The target is a putative ATP-dependent zinc protease domain-containing protein from Candidatus Berkelbacteria.

Target sequence: MKKKKKIIGVIEKIVIAGCNGKKKKVLARIDTGAALTSIDETIARKIGYLETIKEFEKRLSICEKKILKMNRAERENCFSNTPGLKKYIKINSAHGFSFRPIVNISLNINNMDIESEATIIDRSHLKYPVIIGRKDLSGFLVNIISEKI

Starting antibody Fv, numbered sequentially along each chain: VH: EVQLQESGPSLVKPSQTLSLTCSVTGDSVTSHEWSWIRKFPGNKLEYMGYIDEKGVTFYHPSLKSRISITRDTSKNQYYLQLNSVTTEDTATYYCARSGSGYWGQGTSVTVSS VL: DIVLTQSPATLSVTPGDSVSLSCRASQSVKKFLHWYQQKSHESPRLLIKYATTLESGIPSRFSGSGSGTDFTLSINSVETEDFGMYFCQQDWNLLETFGGGTKLEIK

This is the structural model for those sequences.
Amino acid sequence: MKKKKKIIGVIEKIVIAGCNGKKKKVLARIDTGAALTSIDETIARKIGYLETIKEFEKRLSICEKKILKMNRAERENCFSNTPGLKKYIKINSAHGFSFRPIVNISLNINNMDIESEATIIDRSHLKYPVIIGRKDLSGFLVNIISEKI
Amino acid sequence: EVQLQESGPSLVKPSQTLSLTCSVTGDSVTSHEWSWIRKFPGNKLEYMGYIDEKGVTFYHPSLKSRISITRDTSKNQYYLQLNSVTTEDTATYYCARSGSGYWGQGTSVTVSS
Amino acid sequence: DIVLTQSPATLSVTPGDSVSLSCRASQSVKKFLHWYQQKSHESPRLLIKYATTLESGIPSRFSGSGSGTDFTLSINSVETEDFGMYFCQQDWNLLETFGGGTKLEIK
């Protein structure tokens, strides 16, 4: 191949941007075991998704009693026209099922631009507020013995 | 109102360590990202590095071997240490809240024998 | 490194003229391009953030345009207080960089 993939460690400082020109520099775990990128709610708010989260939770609470019995089209109606929302995902949790928003993001990882999406989840009890999943790692080789900041 | 003020020596001898302090008022040093920038003679600006709200640092690659940025949360200050200076480190040094219009007034540092 | 190239290096004008200052990035910085003014013996003053957003307290004669790699700062009807250095700056990648500057001087 004509171009080498960039090498990154298992921890990287990255730039993540959401909407309305908002961005944040964060530590991220590079996670080849995860399919999709995920971000903590605090980061999502800082990159412009505060209203997205508020409206998503409001609509979820309105649909709460019926949402597990709804078909896909009915669930989509629960969240339709939510500002900034790309899609949603159903996640198993300790309390049963949870629905979480997915939003568009832009990433700069080791000076490589990546347009992607992220699940907004609670990572407040974890060391790294962002996990970079395999979908966003195609341009990289991961050095498992190197930690970079 | 957020204000930043640099303090430290105006003259440092070659091979010595340059140490500067940024005193922050009107905001917490743990609530934002704080940077050091320098302006060389000839009006070239260089972003030296920063310390974020969690104490994580980033440094310009050409400076990485001799730069340190630290903070003292109890004094609401953050610091620049630049080891092994040469005359090419002569510049005006600024502290700033990253991504904002809040800059210190700058402090002129001359590296000379 | 993302290199920001500003042109012209010097721009000589008469008060009342309208001018445009160019900043070109070596790779896309999206809209994460900012403009500063620096007068002699002063710290840089933020004028425009995110390519187009006027900073609070900056006169409306200043405006910014562009995205990606090509950016412009425009000053409509230059005033005597506008003479000085103008820098573009990007913060899309971790290594933030400044342009070399444009000196706006009286003709």

All structures and effects on binding described here are computed predictions, not measurements.

## Trial 1: Heavy-chain position 33

Heavy-chain Glu33→Asp shortens a side chain that lies against target Lys25 and forms a salt bridge with it. Predicted binding is essentially unchanged, and Glu33 stays. The aspartate pairs with target Lys24 instead, while heavy-chain Tyr47 gains a hydrogen bond to target Lys25, so gains and losses may cancel.

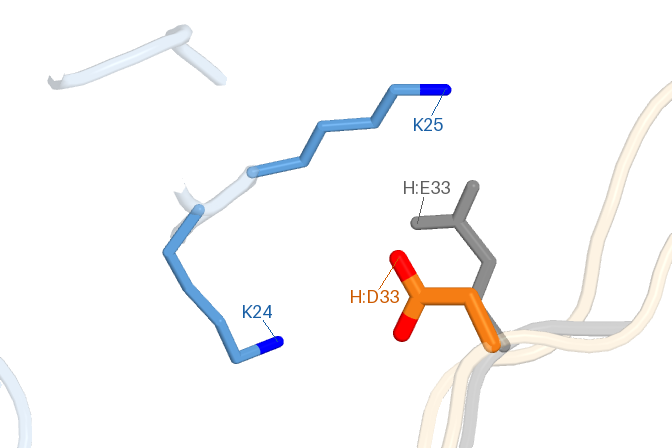
Heavy-chain Glu33→Asp near target Lys24 and Lys25, with the old side chain gray, the new one orange and target residues blue. Each close-up shows one of several predicted models, with close polar atoms joined by dashes; the description keeps to bonds found in a majority of the models.

## Trial 2: Light-chain position 93

Light-chain Asn93→Ser replaces a residue hydrogen-bonded to target Asn111. The variant ranks better and becomes the best design so far. Serine only grazes the target, but neighboring Trp92 gains a backbone hydrogen bond to target Asn108, and several heavy-chain contacts shift. The smaller residue may let its loop settle more favorably.

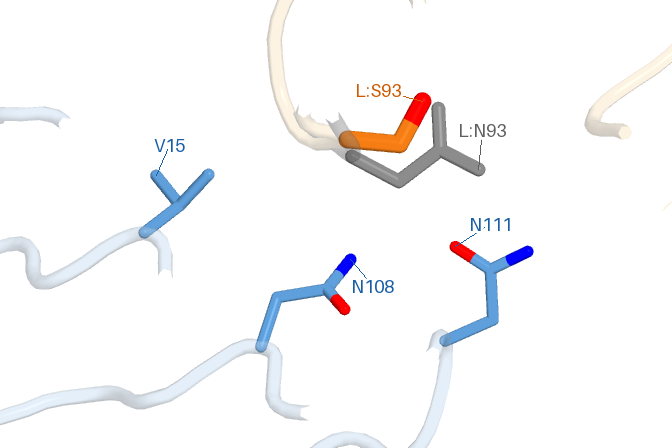
Light-chain Asn93→Ser with target Val15, Asn108 and Asn111.

## Trial 3: Heavy-chain position 50

Heavy-chain Tyr50→Lys replaces a ring resting on target Lys25. The mutation is predicted to diminish binding and is dropped. The new lysine sits close to that same target lysine, which loses its salt bridge with heavy-chain Glu33. Repulsion between like charges is the likely cause.

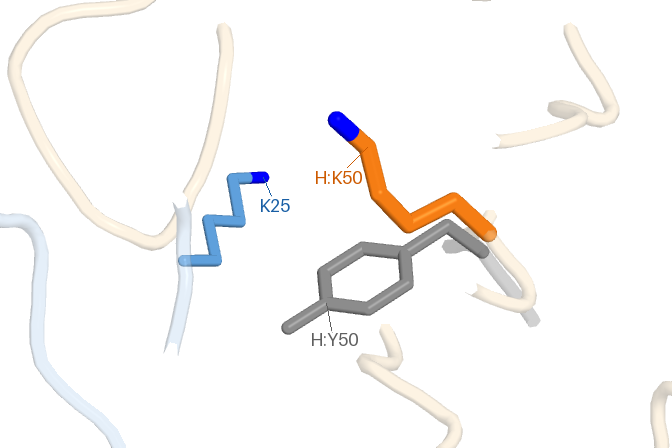
Heavy-chain Tyr50→Lys beside target Lys25.

## Trial 4: Heavy-chain position 53

Heavy-chain Glu53→Gln neutralizes a residue that forms salt bridges with target Lys24 and Lys46. Predicted binding is weaker, so Glu53 remains. Although similar in size, glutamine finds no lasting contact, which suggests that this position depends on charge.

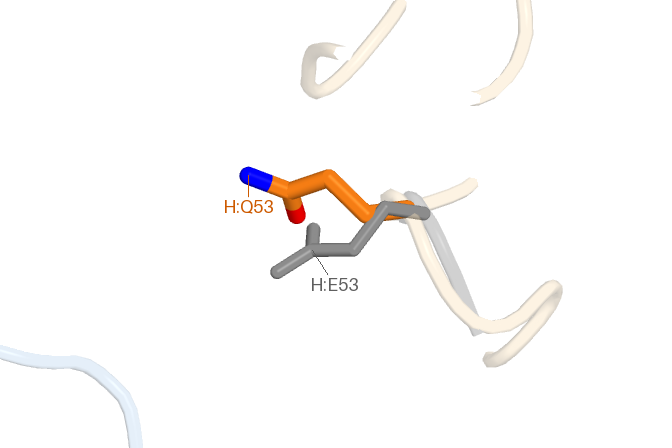
Heavy-chain Glu53→Gln, with the old binder overlaid on the new pose and no target residue near enough to draw.

## Trial 5: Heavy-chain position 50 again

Heavy-chain Tyr50→Asp puts an acid in place of the ring against target Lys25. This is computed to be favorable and is carried forward. Target Lys25 gains a salt bridge with the aspartate and a backbone hydrogen bond with light-chain Leu94. The order of preference, aspartate over tyrosine over lysine, points to charge complementarity.

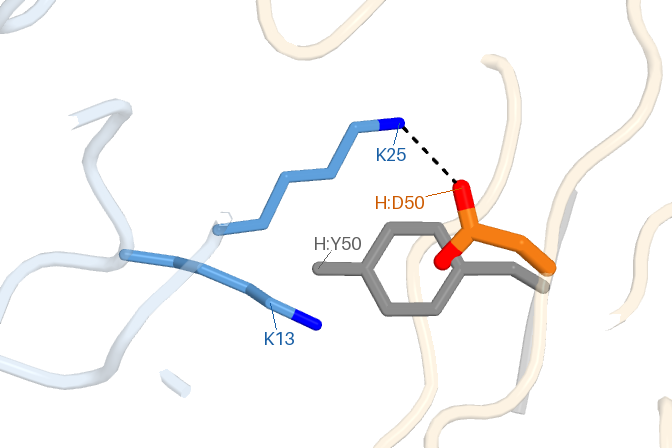
Heavy-chain Tyr50→Asp with target Lys13 and Lys25.

## Trial 6: Heavy-chain position 53 again

Heavy-chain Glu53→Asp shortens the acid paired with target Lys24 and Lys46. The design ranks about the same, and the mutation is not adopted. Both salt bridges survive, supporting the inference that charge matters more than length here.

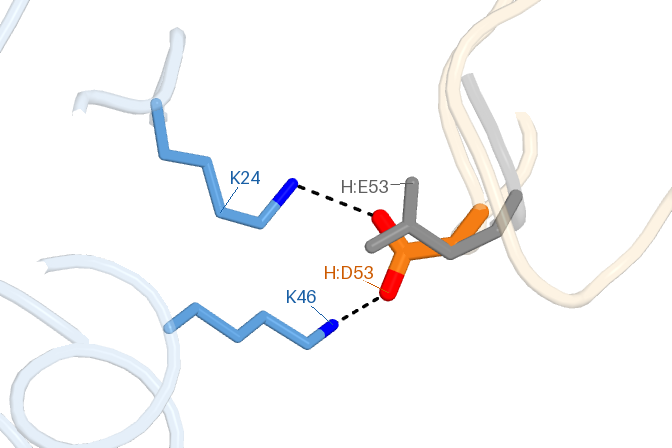
Heavy-chain Glu53→Asp with target Lys24 and Lys46.

## Trial 7: Light-chain position 28

Light-chain Ser28→Arg places a long, basic side chain where serine just brushes target Asp113. Predicted binding holds level, and Ser28 stays. Arginine does form a salt bridge with that aspartate, but the cost of desolvating and ordering a flexible side chain may offset it.

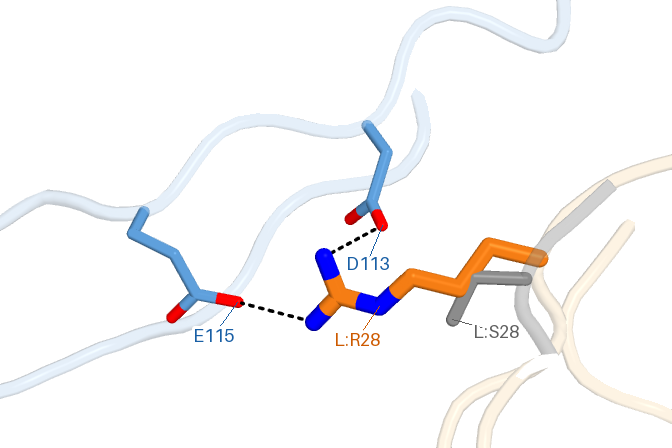
Light-chain Ser28→Arg with target Asp113 and Glu115.

## Trial 8: CDR-H1 and CDR-L3

Heavy-chain Glu33→Gln is combined with light-chain Trp92→Ser/Leu94→Phe. Glu33 by now only skims target Lys25. Trp92 covers target Val15, Ala17, Ser106, Leu107, Asn108 and Asp113, while Leu94 lies against target Lys13, Ile14, Val15 and Lys25.

The combination ranks far worse and is discarded. Gln33 and Phe94 keep their predecessors' contacts, whereas Ser92 hardly reaches the target. Losing the broad indole surface is the likeliest explanation, though the trial does not isolate it.

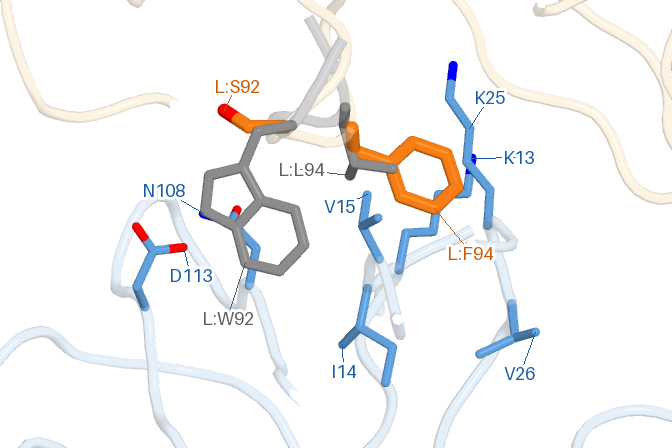
Light-chain Trp92→Ser/Leu94→Phe with target residues including Lys13, Val15, Lys25 and Asn108.

## Trial 9: Across the light-chain loops

The mutations are light-chain Phe32→Glu/Tyr50→Thr/Trp92→His. Phe32 contacts target Ala17, Gly21 and Lys23, Tyr50 grazes target Gly21, and Trp92 spans the patch described above.

The result is inferior by the score and is not kept. Glu32 forms a salt bridge with target Lys23 but gives up the ring's other contacts, Thr50 has no stable partner, and His92 engages only target Asp113. The new polar interactions apparently fail to repay the lost packing.

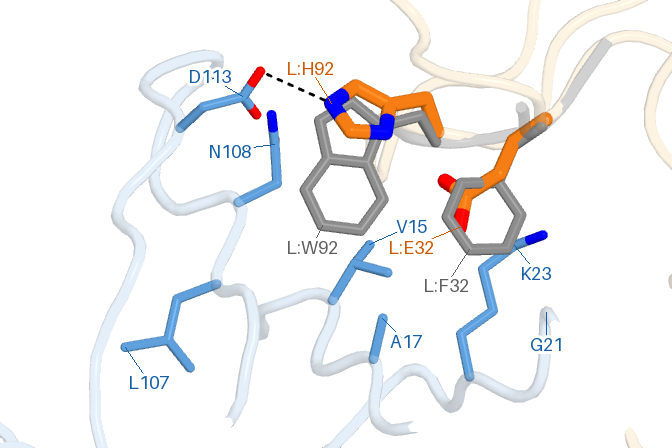
Light-chain Phe32→Glu/Trp92→His with target residues including Ala17, Gly21, Lys23 and Asp113.

## Trial 10: Light-chain position 93 again

Light-chain Ser93→Asn restores the starting residue where serine makes only glancing contacts, including with target Asn111. The reversal is computed to be unfavorable, so Ser93 stays. Asparagine regains its hydrogen bond to target Asn111, but light-chain Gln27 and Trp92 lose theirs to target Asn111 and Asn108, respectively. As in trial 2, serine seems to help through the surrounding residues.

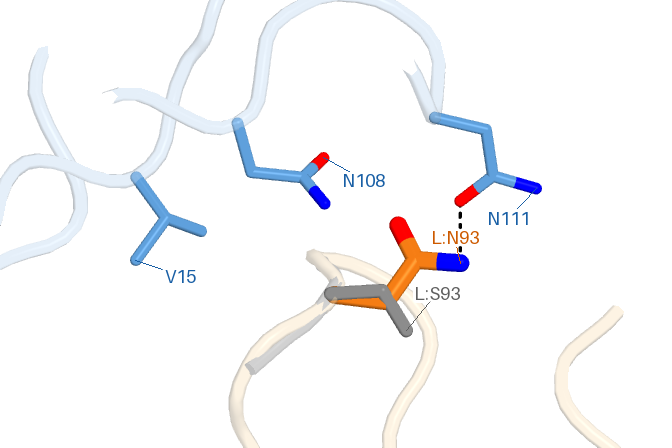
Light-chain Ser93→Asn with target Val15, Asn108 and Asn111.

## Trial 11: CDR-H2 and CDR-L3

Heavy-chain Val56→Ile accompanies light-chain Asp91→Thr/Leu94→Ile. Val56 touches target Leu27, Asp91 forms a salt bridge with target Lys23, and Leu94 meets target Lys13 through Val15 and Lys25.

Predicted binding is about equal, leaving the best design so far unchanged. Both isoleucines preserve most of the packing. Thr91 loses the salt bridge but keeps a backbone hydrogen bond to target Lys23, hinting that the acid is dispensable.

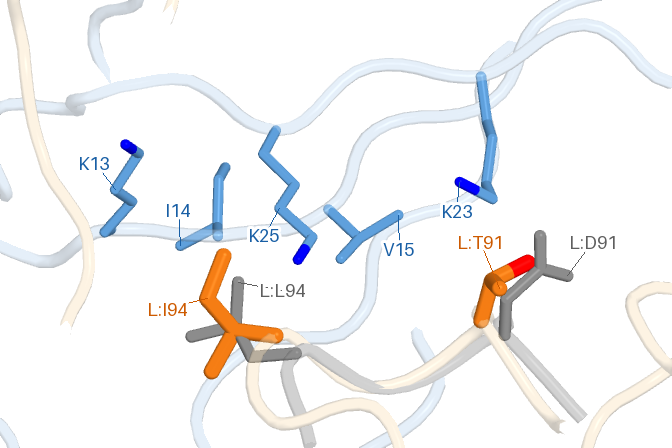
Light-chain Asp91→Thr/Leu94→Ile with target Lys13, Ile14, Val15, Lys23 and Lys25.

## Trial 12: Light-chain position 91

Light-chain Asp91→Arg reverses the charge paired with target Lys23. The variant ranks worse and is set aside. The backbone hydrogen bond to that lysine persists, but two positive charges now lie close together, and light-chain Trp92 loses its bond to target Asn108. Repulsion here probably costs more than simply removing the acid.

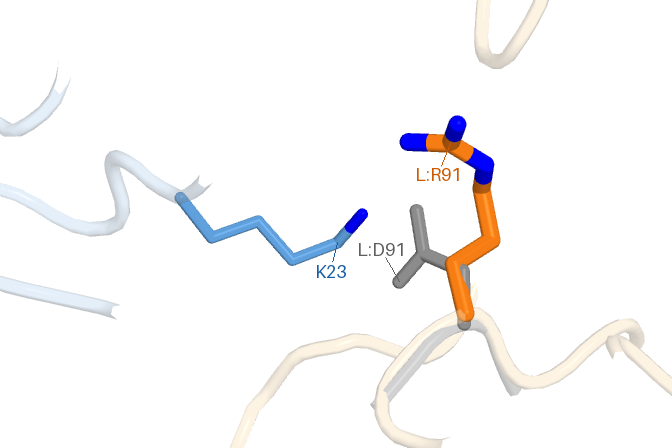
Light-chain Asp91→Arg beside target Lys23.

## Trial 13: CDR-L2 and CDR-L3

Light-chain Tyr50→Ile/Asp91→Asn/Leu94→Trp alters the tyrosine grazing target Gly21, the acid paired with target Lys23, and the leucine against target Lys13 through Val15 and Lys25. Together the mutations are predicted to boost binding, and all three are carried forward.

Ile50 settles against target Gly21, and Asn91 replaces the salt bridge with a hydrogen bond. Trp94 retains target Lys13 and Lys25 but leaves Ile14 and Val15. Heavy-chain Glu33 and Asp52 also gain salt bridges to target Lys24, and heavy-chain Phe58 meets target Lys13. The benefit may partly reflect this wider adjustment, and no single mutation can be credited.

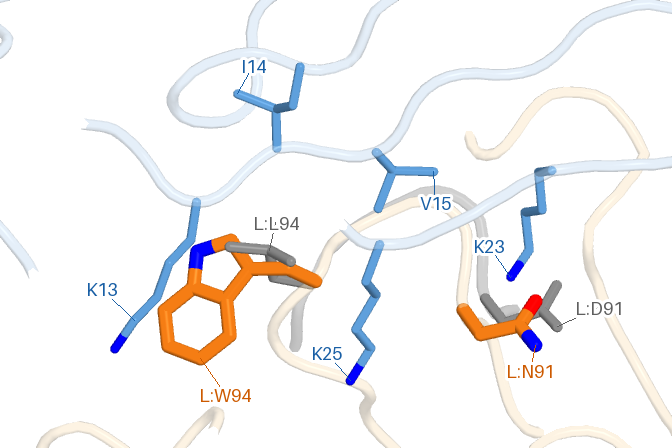
Light-chain Asp91→Asn/Leu94→Trp with target Lys13, Ile14, Val15, Lys23 and Lys25.

## Trial 14: Hydrophobic substitutions

Heavy-chain Val56→Phe joins light-chain Ser28→Leu/Trp92→Phe. Val56 rests on target Leu27, Ser28 skims target Asp113, and Trp92 covers its patch while hydrogen-bonding to target Asn108 and Asp113.

Predicted binding is much weaker, and the set is rejected. Leu28 reaches target Asp113, but Phe56 holds no consistent contact, and Phe92 loses both hydrogen bonds along with target Val15, Ala17 and Leu107. A smaller aromatic ring may be unable to replace tryptophan, although the other mutations could share responsibility.

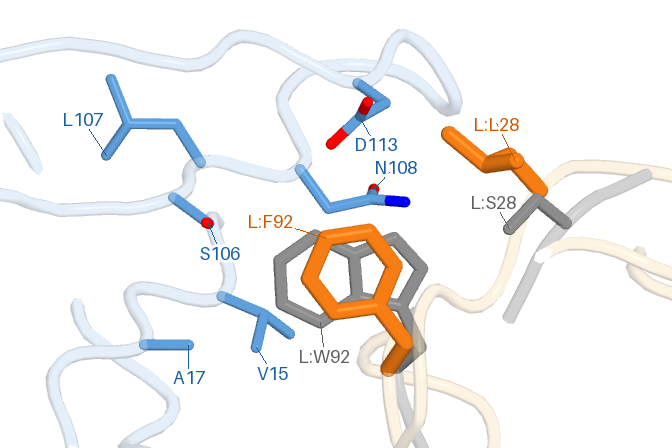
Light-chain Ser28→Leu/Trp92→Phe with target residues including Val15, Ala17, Asn108 and Asp113.

## Trial 15: CDR-H2, CDR-L1 and CDR-L3

Heavy-chain Phe58→Tyr is paired with light-chain Ser28→Val/Ser93→Lys. Phe58 lies against target Lys13, Lys25 and Val26, Ser28 brushes target Asp113, and Ser93 now hydrogen-bonds to target Asn111.

The variant is far inferior by the score and is dropped. Tyr58 hydrogen-bonds to the backbone of target Val26, Val28 remains peripheral, and Lys93 still bonds to target Asn111. Losses elsewhere include the salt bridge from heavy-chain Asp52 to target Lys24, but the contacts do not clearly explain so large a decline.

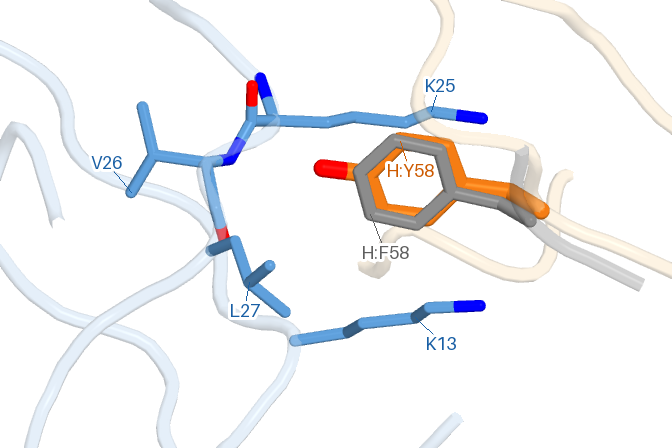
Heavy-chain Phe58→Tyr with target Lys13, Lys25, Val26 and Leu27.

## What the predictions favor

The best design overall comes from trial 13 and ranks far better than the start. It carries heavy-chain Tyr50→Asp and light-chain Tyr50→Ile/Asp91→Asn/Asn93→Ser/Leu94→Trp.

Final sequence: VH: EVQLQESGPSLVKPSQTLSLTCSVTGDSVTSHEWSWIRKFPGNKLEYMGDIDEKGVTFYHPSLKSRISITRDTSKNQYYLQLNSVTTEDTATYYCARSGSGYWGQGTSVTVSS VL: DIVLTQSPATLSVTPGDSVSLSCRASQSVKKFLHWYQQKSHESPRLLIKIATTLESGIPSRFSGSGSGTDFTLSINSVETEDFGMYFCQQNWSWLETFGGGTKLEIK

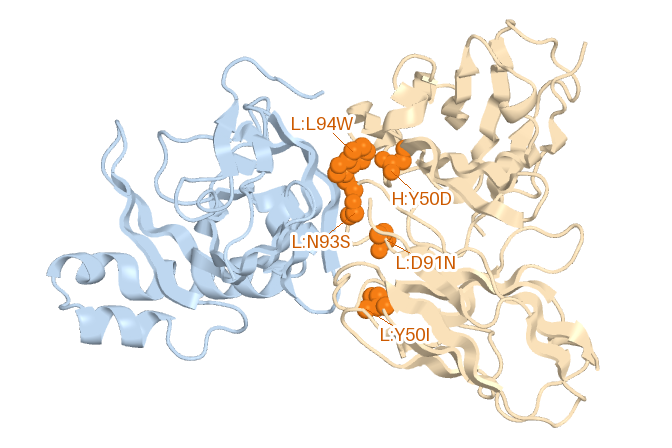
The final complex, with the target pale blue, the binder pale orange and side chains that differ from the start as orange spheres.

The predictions favor an acidic surface facing the target's lysines. Heavy-chain Asp50 and light-chain Glu96 pair with target Lys25, while heavy-chain Glu33, Asp52 and Glu53 engage target Lys24. Either acid serves at heavy-chain position 53, which also reaches target Lys46.

They also favor broad packing, especially by light-chain Trp92. Every design lacking it ranks worse, though each carries other mutations. Light-chain Phe32 and heavy-chain Val56 and Phe58 supply further packing, and light-chain position 94 appears to accept several bulky hydrophobic residues. Serine is preferred to asparagine at light-chain position 93, and a neutral polar residue appears sufficient at light-chain position 91.

The changes to avoid are positive charge at heavy-chain position 50 or light-chain position 91, loss of the acid at heavy-chain position 53 and, probably, a smaller side chain in place of light-chain Trp92.